Substitutions in a nanobody against an Mth938-like protein

The target is an Mth938-like domain-containing protein from Hyphomicrobiales: MSHRGSILATPSGVRKWPVTSFAEVTEDSLRPVIDEAGTIDFLLVGTGPDIAFFPPALREALKAAGITVEAMATGAAARTYNVLVAEERRVAAALIAVD

The starting nanobody, numbered sequentially rather than by an antibody scheme: QVQLVESGGGLVQAGGSLRLSCAASGSSFSAYLMGWYRQAPGKQREVVATSFLSGNIYYADSVKGRFTISRDNDKNTVDLQMNNLKPEDTADYYCRAIFITADDDLLDYWGQGTQVTVSS

This is the structural model for those sequences.
């Protein structure tokens, strides 16, 4: 792997996400996604090696920006993101690293 | 091997309704994502509706309020109820199902399509 950290992928590009575990995810850590609201219908969240429960308060914050959250294991999120972005869907991904 | 079979297409007058159905066979578990796409003559295929296993749903703006996607995990089916049909809805409609295995492999299946023609 050429990159071994968590990543954010938005319509403007892919970048390193300075979050090492799902417990660290906050509205502030997702600010780059929220800043591109209006170009994103849903955010695929890779929660790590196994699916984890996405906090309701954070889900509501994203919904208020018009972004629906789909939480899943990181591998599933990455693969689903790649398929949907290839067909030009309005999607972003926030992927917690797995290793 | 998973196969997707669409049904319910046909000819309908503008303002009418149709219900499309898609049955997935050959899988012992539910698709992570099922959806409906359409392709009008001379146009690119476009998404109509997406249903995630979680229950989240997406609709294209052109069909919001008129189309409803639903799925039945016990029957491995996904349906598209299309109301207030317009000539612009004329297209081949395709079912799609995405499965993600325990090894995180993505299996992406498409149906053969069903024709919907909406006359004025």
């Amino acid at each position: 792997m050429s990159h071994r950290g968590s990543i954010l992928a938005t319509p403007s590009g892919v970048r390193k996400w300075p979050v090492t575990s799902f417990a660290e995810v906050t509205e502030d850590s997702l600010r780059p996604v929220i800043d591109e609201a209006g170009t994103i219908d849903f955010l695929l969240v890779g929660t790590g090696p196994d699916i984890a429960f996405f906090p309701p308060a954070l889900r509501e914050a994203l919904k208020a920006a018009g972004i629906t959250v789909e939480a899943m294991a990181t591998g599933a999120a990455a693969r689903t993101y790649n398929v949907l972005v290839a067909e030009e869907r309005r999607v972003a991904a926030a992927l917690i690293a797995v290793d | 091997q998973v196969q997707l079979v669409e049904s319910g297409g046909g000819l309908v007058q503008a303002g009418g309704s149709l219900r499309l159905s898609c049955a997935a066979s050959g899988s012992s578990f539910s698709a992570y994502l099922m959806g409906w796409y359409r392709q009008a003559p001379g146009k690119q295929r476009e998404v109509v509706a997406t249903s995630f296993l979680s229950g989240n749903i997406y609709y294209a703006d052109s069909v919001k309020g008129r189309f409803t996607i639903s799925r039945d995990n016990d029957k491995n089916t996904v349906d598209l109820q299309m109301n207030n049909l317009k000539p612009e809805d004329t297209a081949d409609y395709y079912c799609r199902a995405i499965f993600i295995t325990a090894d995180d492999d993505l299996l992406d299946y498409w149906g053969q399509g069903t024709q919907v023609t909406v006359s004025s």

Nothing here is measured in the laboratory; structures and binding effects alike are computational predictions.

Would Y32R+F52T+L106Q make the starting nanobody, our parent, worse or better at binding? Far worse, the prediction says. In the parent, Tyr32 in CDR1 rests on target Met72, Phe52 in CDR2 on target Phe42 and Glu70, and Leu106 in CDR3 on target Arg79 and Val83. The mutant cannot be placed reliably on the target. More polar side chains probably suit these largely nonpolar contacts poorly, though no single substitution can be blamed.

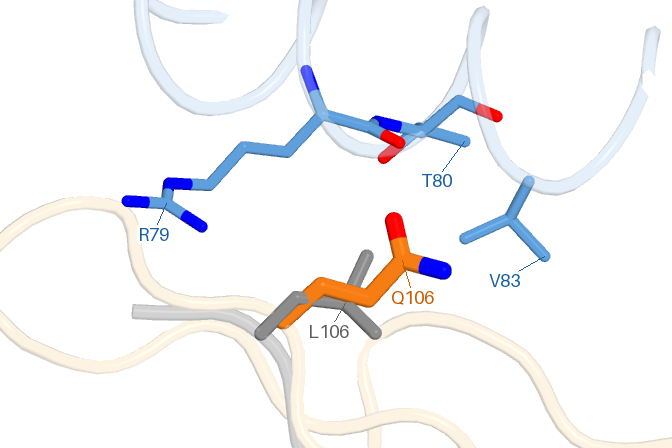
L106Q overlaid on the parent's pose near target Arg79, Thr80 and Val83, with the old side chain gray, the new one orange and target residues blue. Dashes in these pictures mark polar contacts in a single prediction; some don't hold up in repeat predictions, and the text doesn't count them.

How does S54Y+Y58H+D104I affect the computed favourability of binding? It goes down sharply. The parent's Ser54 hydrogen-bonds to target Glu70, its Tyr58 grazes target Asp41 and Arg89, and its Asp104 backbone bonds to target Arg79. A bulky ring may not fit where serine does, but the mutant gives no dependable structure to check.

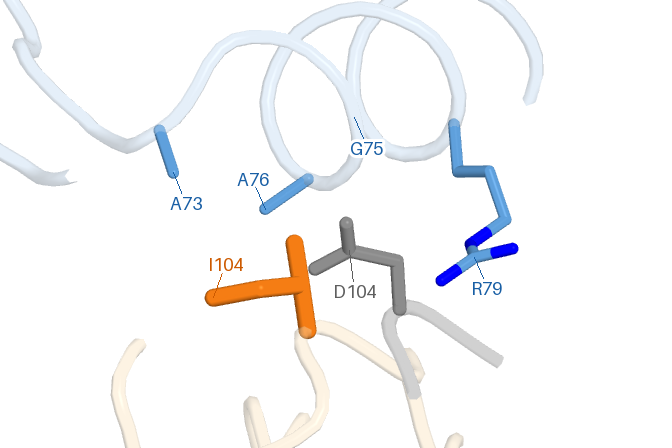
D104I beside target Ala73, Gly75, Ala76 and Arg79.

Suppose S54L+I100D+D104P were present. Would the nanobody become a poorer binder? Yes, a much poorer one is predicted, with no clear binding orientation. Leucine lacks the hydroxyl that binder Ser54 offers target Glu70, and aspartate puts a charge where binder Ile100 meets the methyl group of target Ala76. Proline may also restrict the CDR3 backbone.

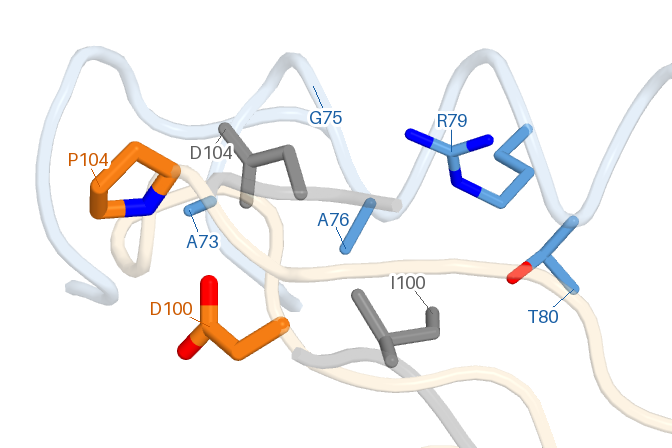
I100D+D104P near target Ala76, Arg79 and Thr80.

Would N56Y+Y58E+D104T weaken binding or strengthen it? It greatly weakens predicted binding. The parent's Asn56 lies against target Thr68 and Glu70, hydrogen-bonding to Glu70 and the Val69 backbone. The mutant's placement is uncertain, so its contacts cannot explain the loss. One possibility is repulsion between the new Glu58 and target Asp41.

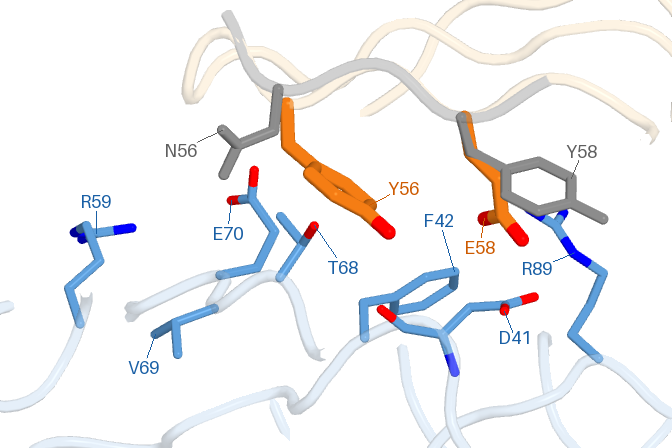
N56Y+Y58E overlaid on the parent's pose near target Asp41, Thr68, Glu70 and Arg89.

What does Y32L+N56Y+Y58F do to the favourability of binding? It rises greatly in the prediction, and this mutant becomes the parent. Binder Leu32 keeps the contact with target Met72 and adds Glu70 and Thr80. Binder Tyr56 trades asparagine's hydrogen bonds for packing against target Asp41, Phe42 and Thr68, while binder Phe58 settles against target Arg89.

Elsewhere, binder Phe52 reaches target Thr80 and Leu84, and the binder's Ser54 backbone bonds to target Glu70. Target Arg89 loses its contacts with binder Tyr37 and Val47, and target Val83 its contact with binder Leu106. Broader nonpolar packing plausibly outweighs these losses. N56Y also appears in the previous mutant, so it does not ensure a gain by itself.

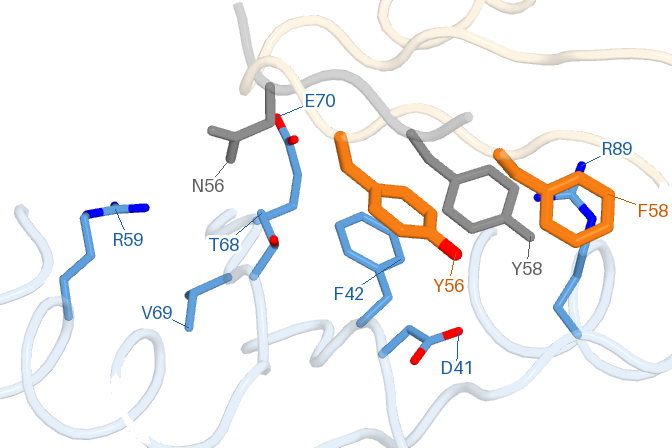
N56Y+Y58F beside target Asp41, Phe42, Thr68, Glu70 and Arg89.

If this parent carried S28T+D104N+L106W, would it bind more poorly? No, it is predicted to bind better, and the mutant becomes the parent. Where binder Leu106 touches target Arg79 and Thr80, tryptophan spreads across Ala76, Arg79, Thr80 and Val83 and hydrogen-bonds to Thr80. Its broad ring, with an NH donor, seems well matched to this helix face.

Binder position 104 exchanges backbone bonds with target Ala76 and Arg79 for hydrogen bonds to Asp50 and the Pro49 backbone, acceptors that suit an amide better than a carboxylate. Binder Asp105 loses its salt bridge to target Arg79, and binder position 28 makes no lasting contact either way. Each substitution's share of the gain is unknown.

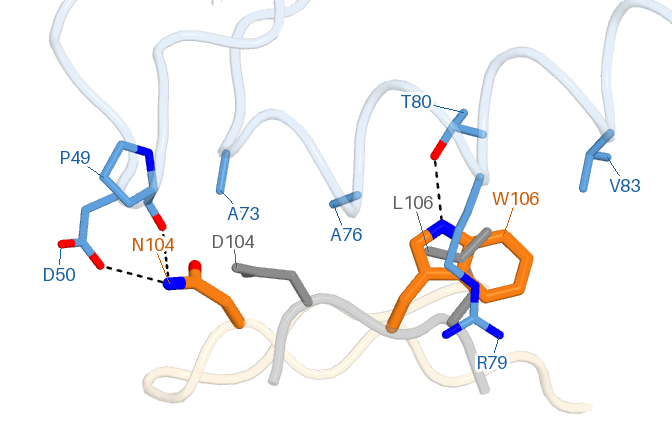
L106W+D104N among target Pro49, Asp50, Ala76, Arg79, Thr80 and Val83.

Hypothetically, would T50V+F58R+N104G make binding worse or better? Far worse, as modelled, and no convincing complex emerges. Valine lacks the hydroxyl with which binder Thr50 bonds to target Arg89, and binder Arg58 would bring a like charge near that same arginine. Glycine removes the amide that reaches target Pro49 and Asp50.

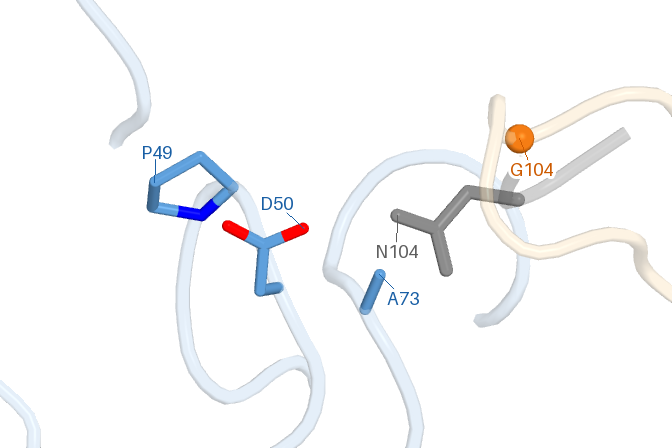
N104G overlaid on the parent's pose near target Pro49, Asp50 and Ala73.

How does the favourability of binding respond to F58M+I100V+W106F? It is computed to fall steeply. Binder Met58 still lies against target Arg89, but binder Val100 keeps only target Ala76, whereas isoleucine also reaches Met72. Binder Phe106 loses target Val83 and the hydrogen bond to Thr80, and binder Ser54 no longer packs against target Glu70. Even conservative substitutions, taken together, apparently leave too much surface uncovered.

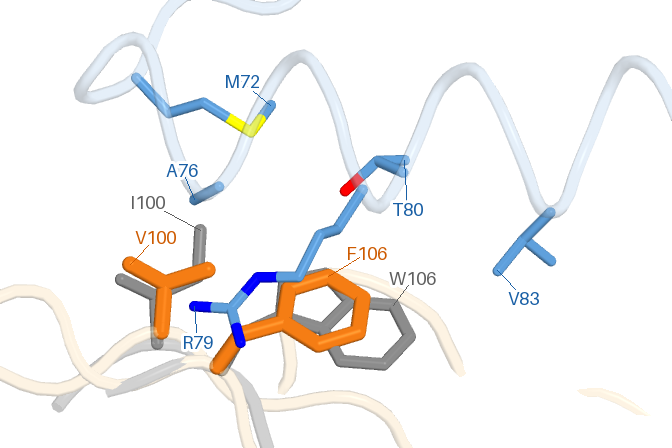
W106F+I100V beside target Met72, Ala76, Arg79, Thr80 and Val83.

Suppose the parent had F58Y+I100P+W106L. Would it be a poorer binder? Yes, far poorer by prediction. Binder Tyr58 keeps target Arg89, but binder Pro100 only brushes target Ala76, and binder Leu106 gives up target Val83 and the Thr80 hydrogen bond. Binder Asn104 swaps its bond to target Asp50 for a backbone bond with Ala76. The salt bridge from binder Asp105 to target Arg79 returns, yet seems unable to offset the lost packing.

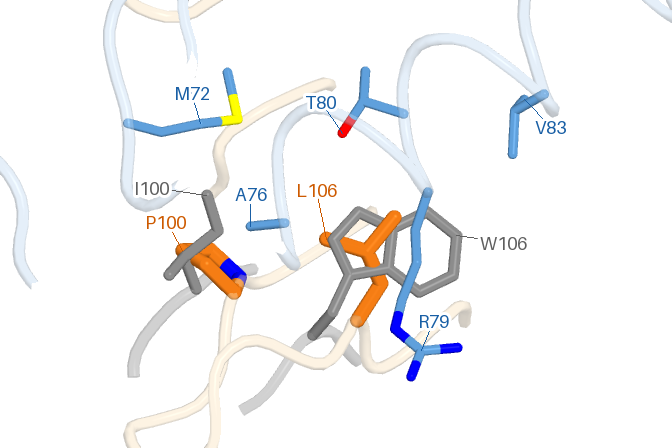
W106L+I100P beside target Met72, Ala76, Arg79, Thr80 and Val83.

Would L32Q+F52I+L53Y hurt binding or help it? It is expected to hurt badly, and the mutant finds no trustworthy pose. The parent's Leu32 and Phe52 cover a patch that includes target Phe42, Met72, Thr80 and Leu84, which a polar glutamine and a smaller, branched isoleucine may fit poorly. Binder Leu53 only skims target Glu70, so the tyrosine's role is unclear.

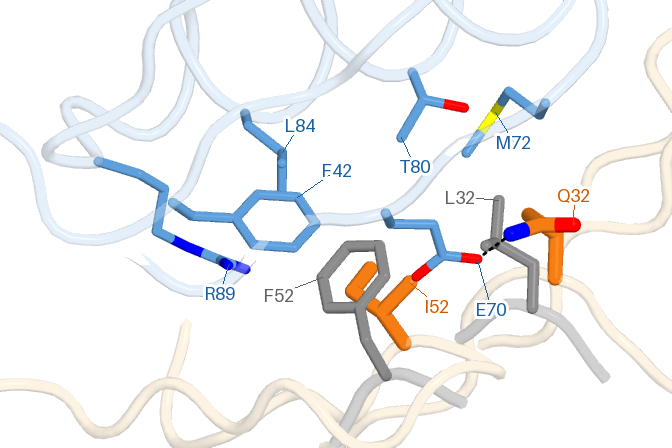
F52I+L32Q near target Phe42, Glu70, Met72, Thr80 and Leu84.

Which way does L32V+F52R+L53E move the favourability of binding? Far down, in the prediction. With the pose unresolved, the reasons are inferred from the parent. Binder Arg52 would bury a charge by target Phe42 and Leu84, binder Glu53 could repel target Glu70, and binder Val32 may fall short of target Met72.

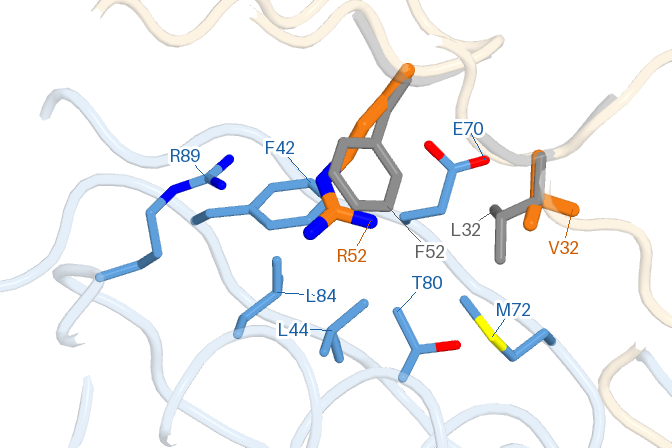
F52R+L32V overlaid on the parent's pose near target Phe42, Glu70, Met72 and Leu84.

With Y56N+F58Y+W106L, would the nanobody bind less well? Yes, modelled binding is much weaker. These substitutions restore starting residues, and the pose shifts. Binder Asn56 recovers its hydrogen bonds to target Val69 and Glu70, and binder Tyr58 touches target Phe42 and Arg89. However, binder Leu106 covers only target Arg79 and Val83, binder Phe52 leaves target Thr80 and Leu84, and binder Leu32 leaves target Glu70. Packing appears to matter more here than the recovered bonds.

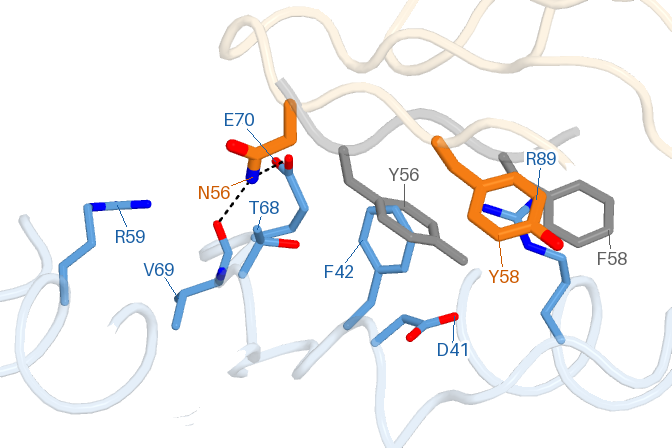
Y56N+F58Y beside target Phe42, Thr68, Val69, Glu70 and Arg89.

Would F52E+Y56L+F58W give a worse binder or a better one? A far worse one is predicted, with no settled position on the target. Glutamate puts a charge where binder Phe52 meets target Phe42 and Leu84, and leucine removes the binder's other ring on Phe42. Tryptophan may also be too large beside target Arg89.

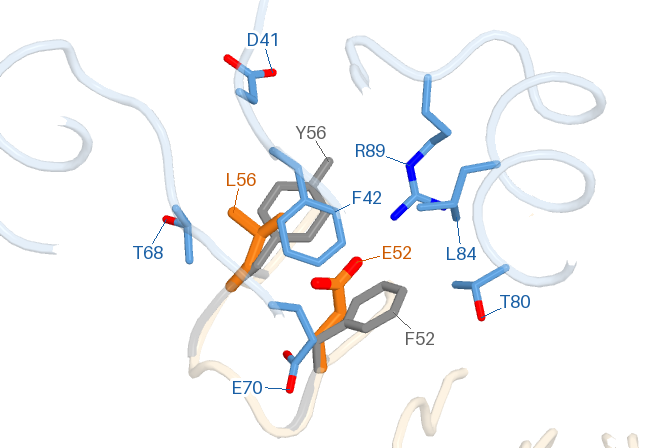
F52E+Y56L overlaid on the parent's pose near target Asp41, Phe42, Thr68, Thr80 and Leu84.

How is the favourability of binding affected by F52Y+S54F+F58L? The predicted drop is large, and the mutant's contacts are uncertain. Binder Tyr52 would add a hydroxyl in mostly nonpolar surroundings, binder Phe54 cannot make serine's side-chain bond to target Glu70, and binder Leu58 offers target Arg89 no flat ring. Any of these could contribute.

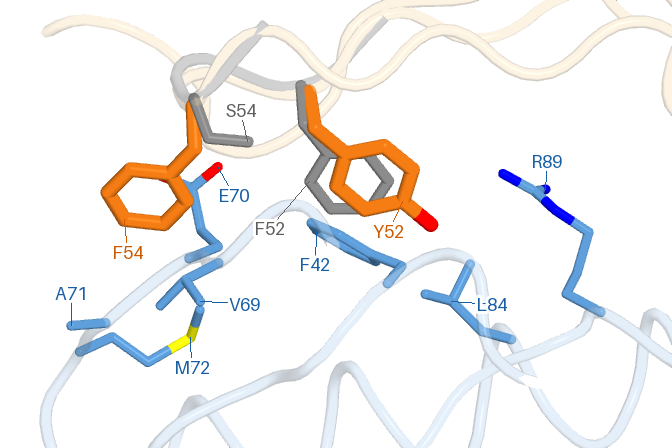
F52Y+S54F overlaid on the parent's pose near target Phe42, Glu70, Met72 and Leu84.

Suppose T50D+F58T+I100Y were introduced. Would binding suffer? Yes, severely, according to the prediction. Target Arg89 now has a salt bridge with binder Asp50 and hydrogen bonds with binder Thr58 and Tyr37, but no Phe58 ring against it. Binder Tyr100 touches target Ala73 and Ala76 and misses Met72. Packing also disappears between binder Tyr37, Phe52 and Ser54 and target Glu87, Thr80 and Glu70, respectively. Polar groups must shed water to pair up, which may be why the new bonds do not compensate.

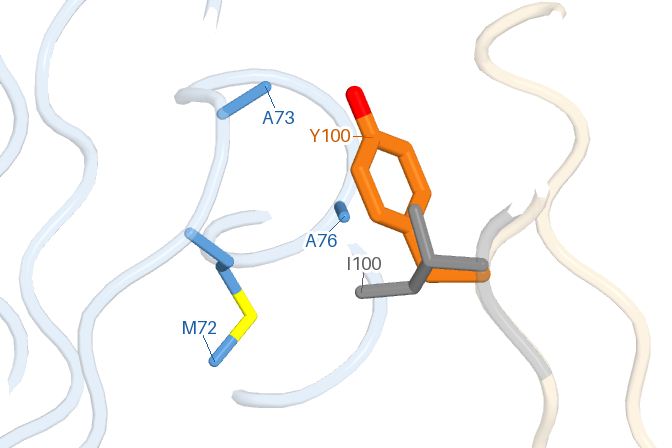
I100Y beside target Met72, Ala73 and Ala76.

Would L32Y+F58Y+W106L leave binding weaker or stronger? Much weaker, as computed, and without a reliable pose. These returns to starting residues presumably sacrifice the fit of binder Leu32 and Trp106 around target Thr80. Binder Tyr56 remains, so it is not enough to sustain the predicted interface.

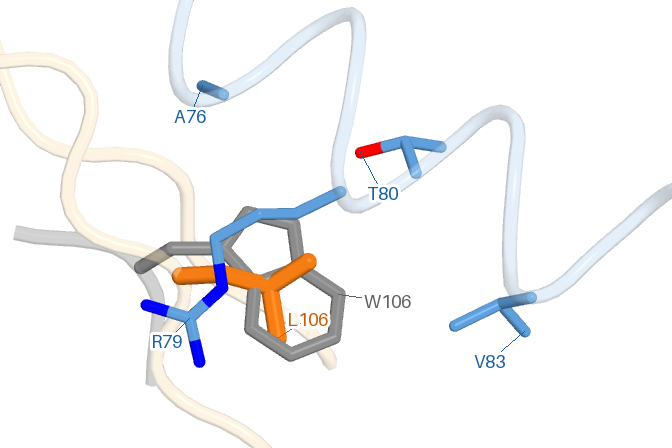
W106L overlaid on the parent's pose near target Ala76, Arg79, Thr80 and Val83.

What happens to the favourability of binding with T50D+S54N+R96I? It is predicted to fall a long way, and no credible arrangement is found. Isoleucine cannot replace the salt bridge from binder Arg96 in CDR3 to target Glu87. Binder Asn54 may disturb serine's close fit to target Glu70, and binder Asp50 adds a charge beside target Arg89. Their separate effects are unknown.

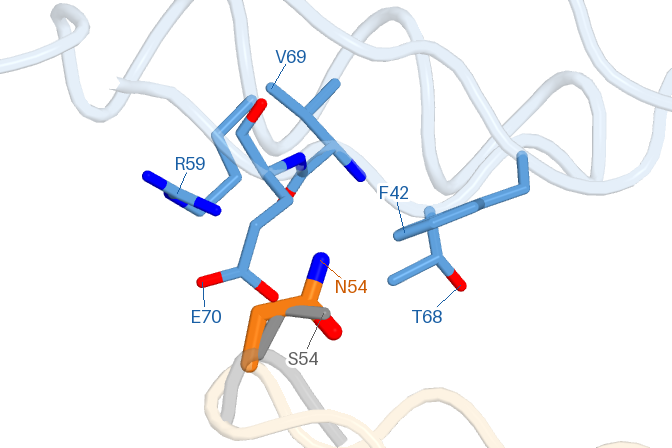
S54N overlaid on the parent's pose near target Phe42, Thr68, Val69 and Glu70.

The best design, predicted to bind far better than the start, carries S28T+Y32L+N56Y+Y58F+D104N+L106W: QVQLVESGGGLVQAGGSLRLSCAASGSTFSALLMGWYRQAPGKQREVVATSFLSGYIFYADSVKGRFTISRDNDKNTVDLQMNNLKPEDTADYYCRAIFITADNDWLDYWGQGTQVTVSS

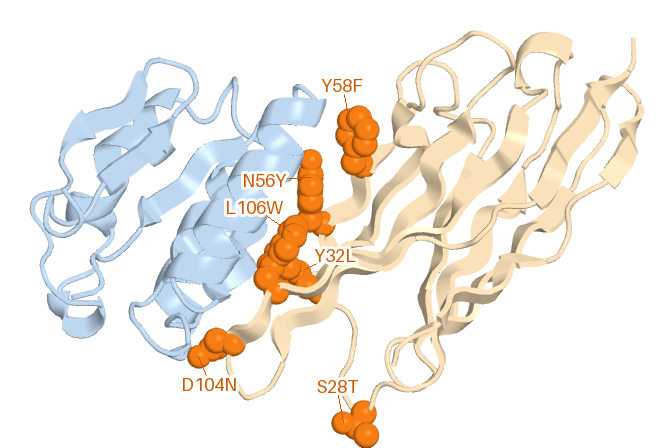
The whole final complex, with the target pale blue, the binder pale orange and side chains that differ from the start as orange spheres.

The predictions favour a binder that covers this target with closely fitted hydrophobic and aromatic side chains. Leu32 and Ile100 meet target Met72, Phe52 and Tyr56 share target Phe42, Phe58 lies against target Arg89, and Trp106 spans the target helix from Ala76 to Val83. The favoured polar partners on the binder are Thr50 for target Arg89, a small Ser54 for target Glu70, Tyr37 and a positive Arg96 for target Glu87, and Asn104 for target Pro49 and Asp50.

The predictions disfavour combinations that replace binder Phe52, enlarge Ser54, shrink Ile100 or Trp106, bring charge onto nonpolar patches, or give up packing for extra polar bonds. Since every mutant carries several substitutions, these preferences are firmer for the combinations than for any single position.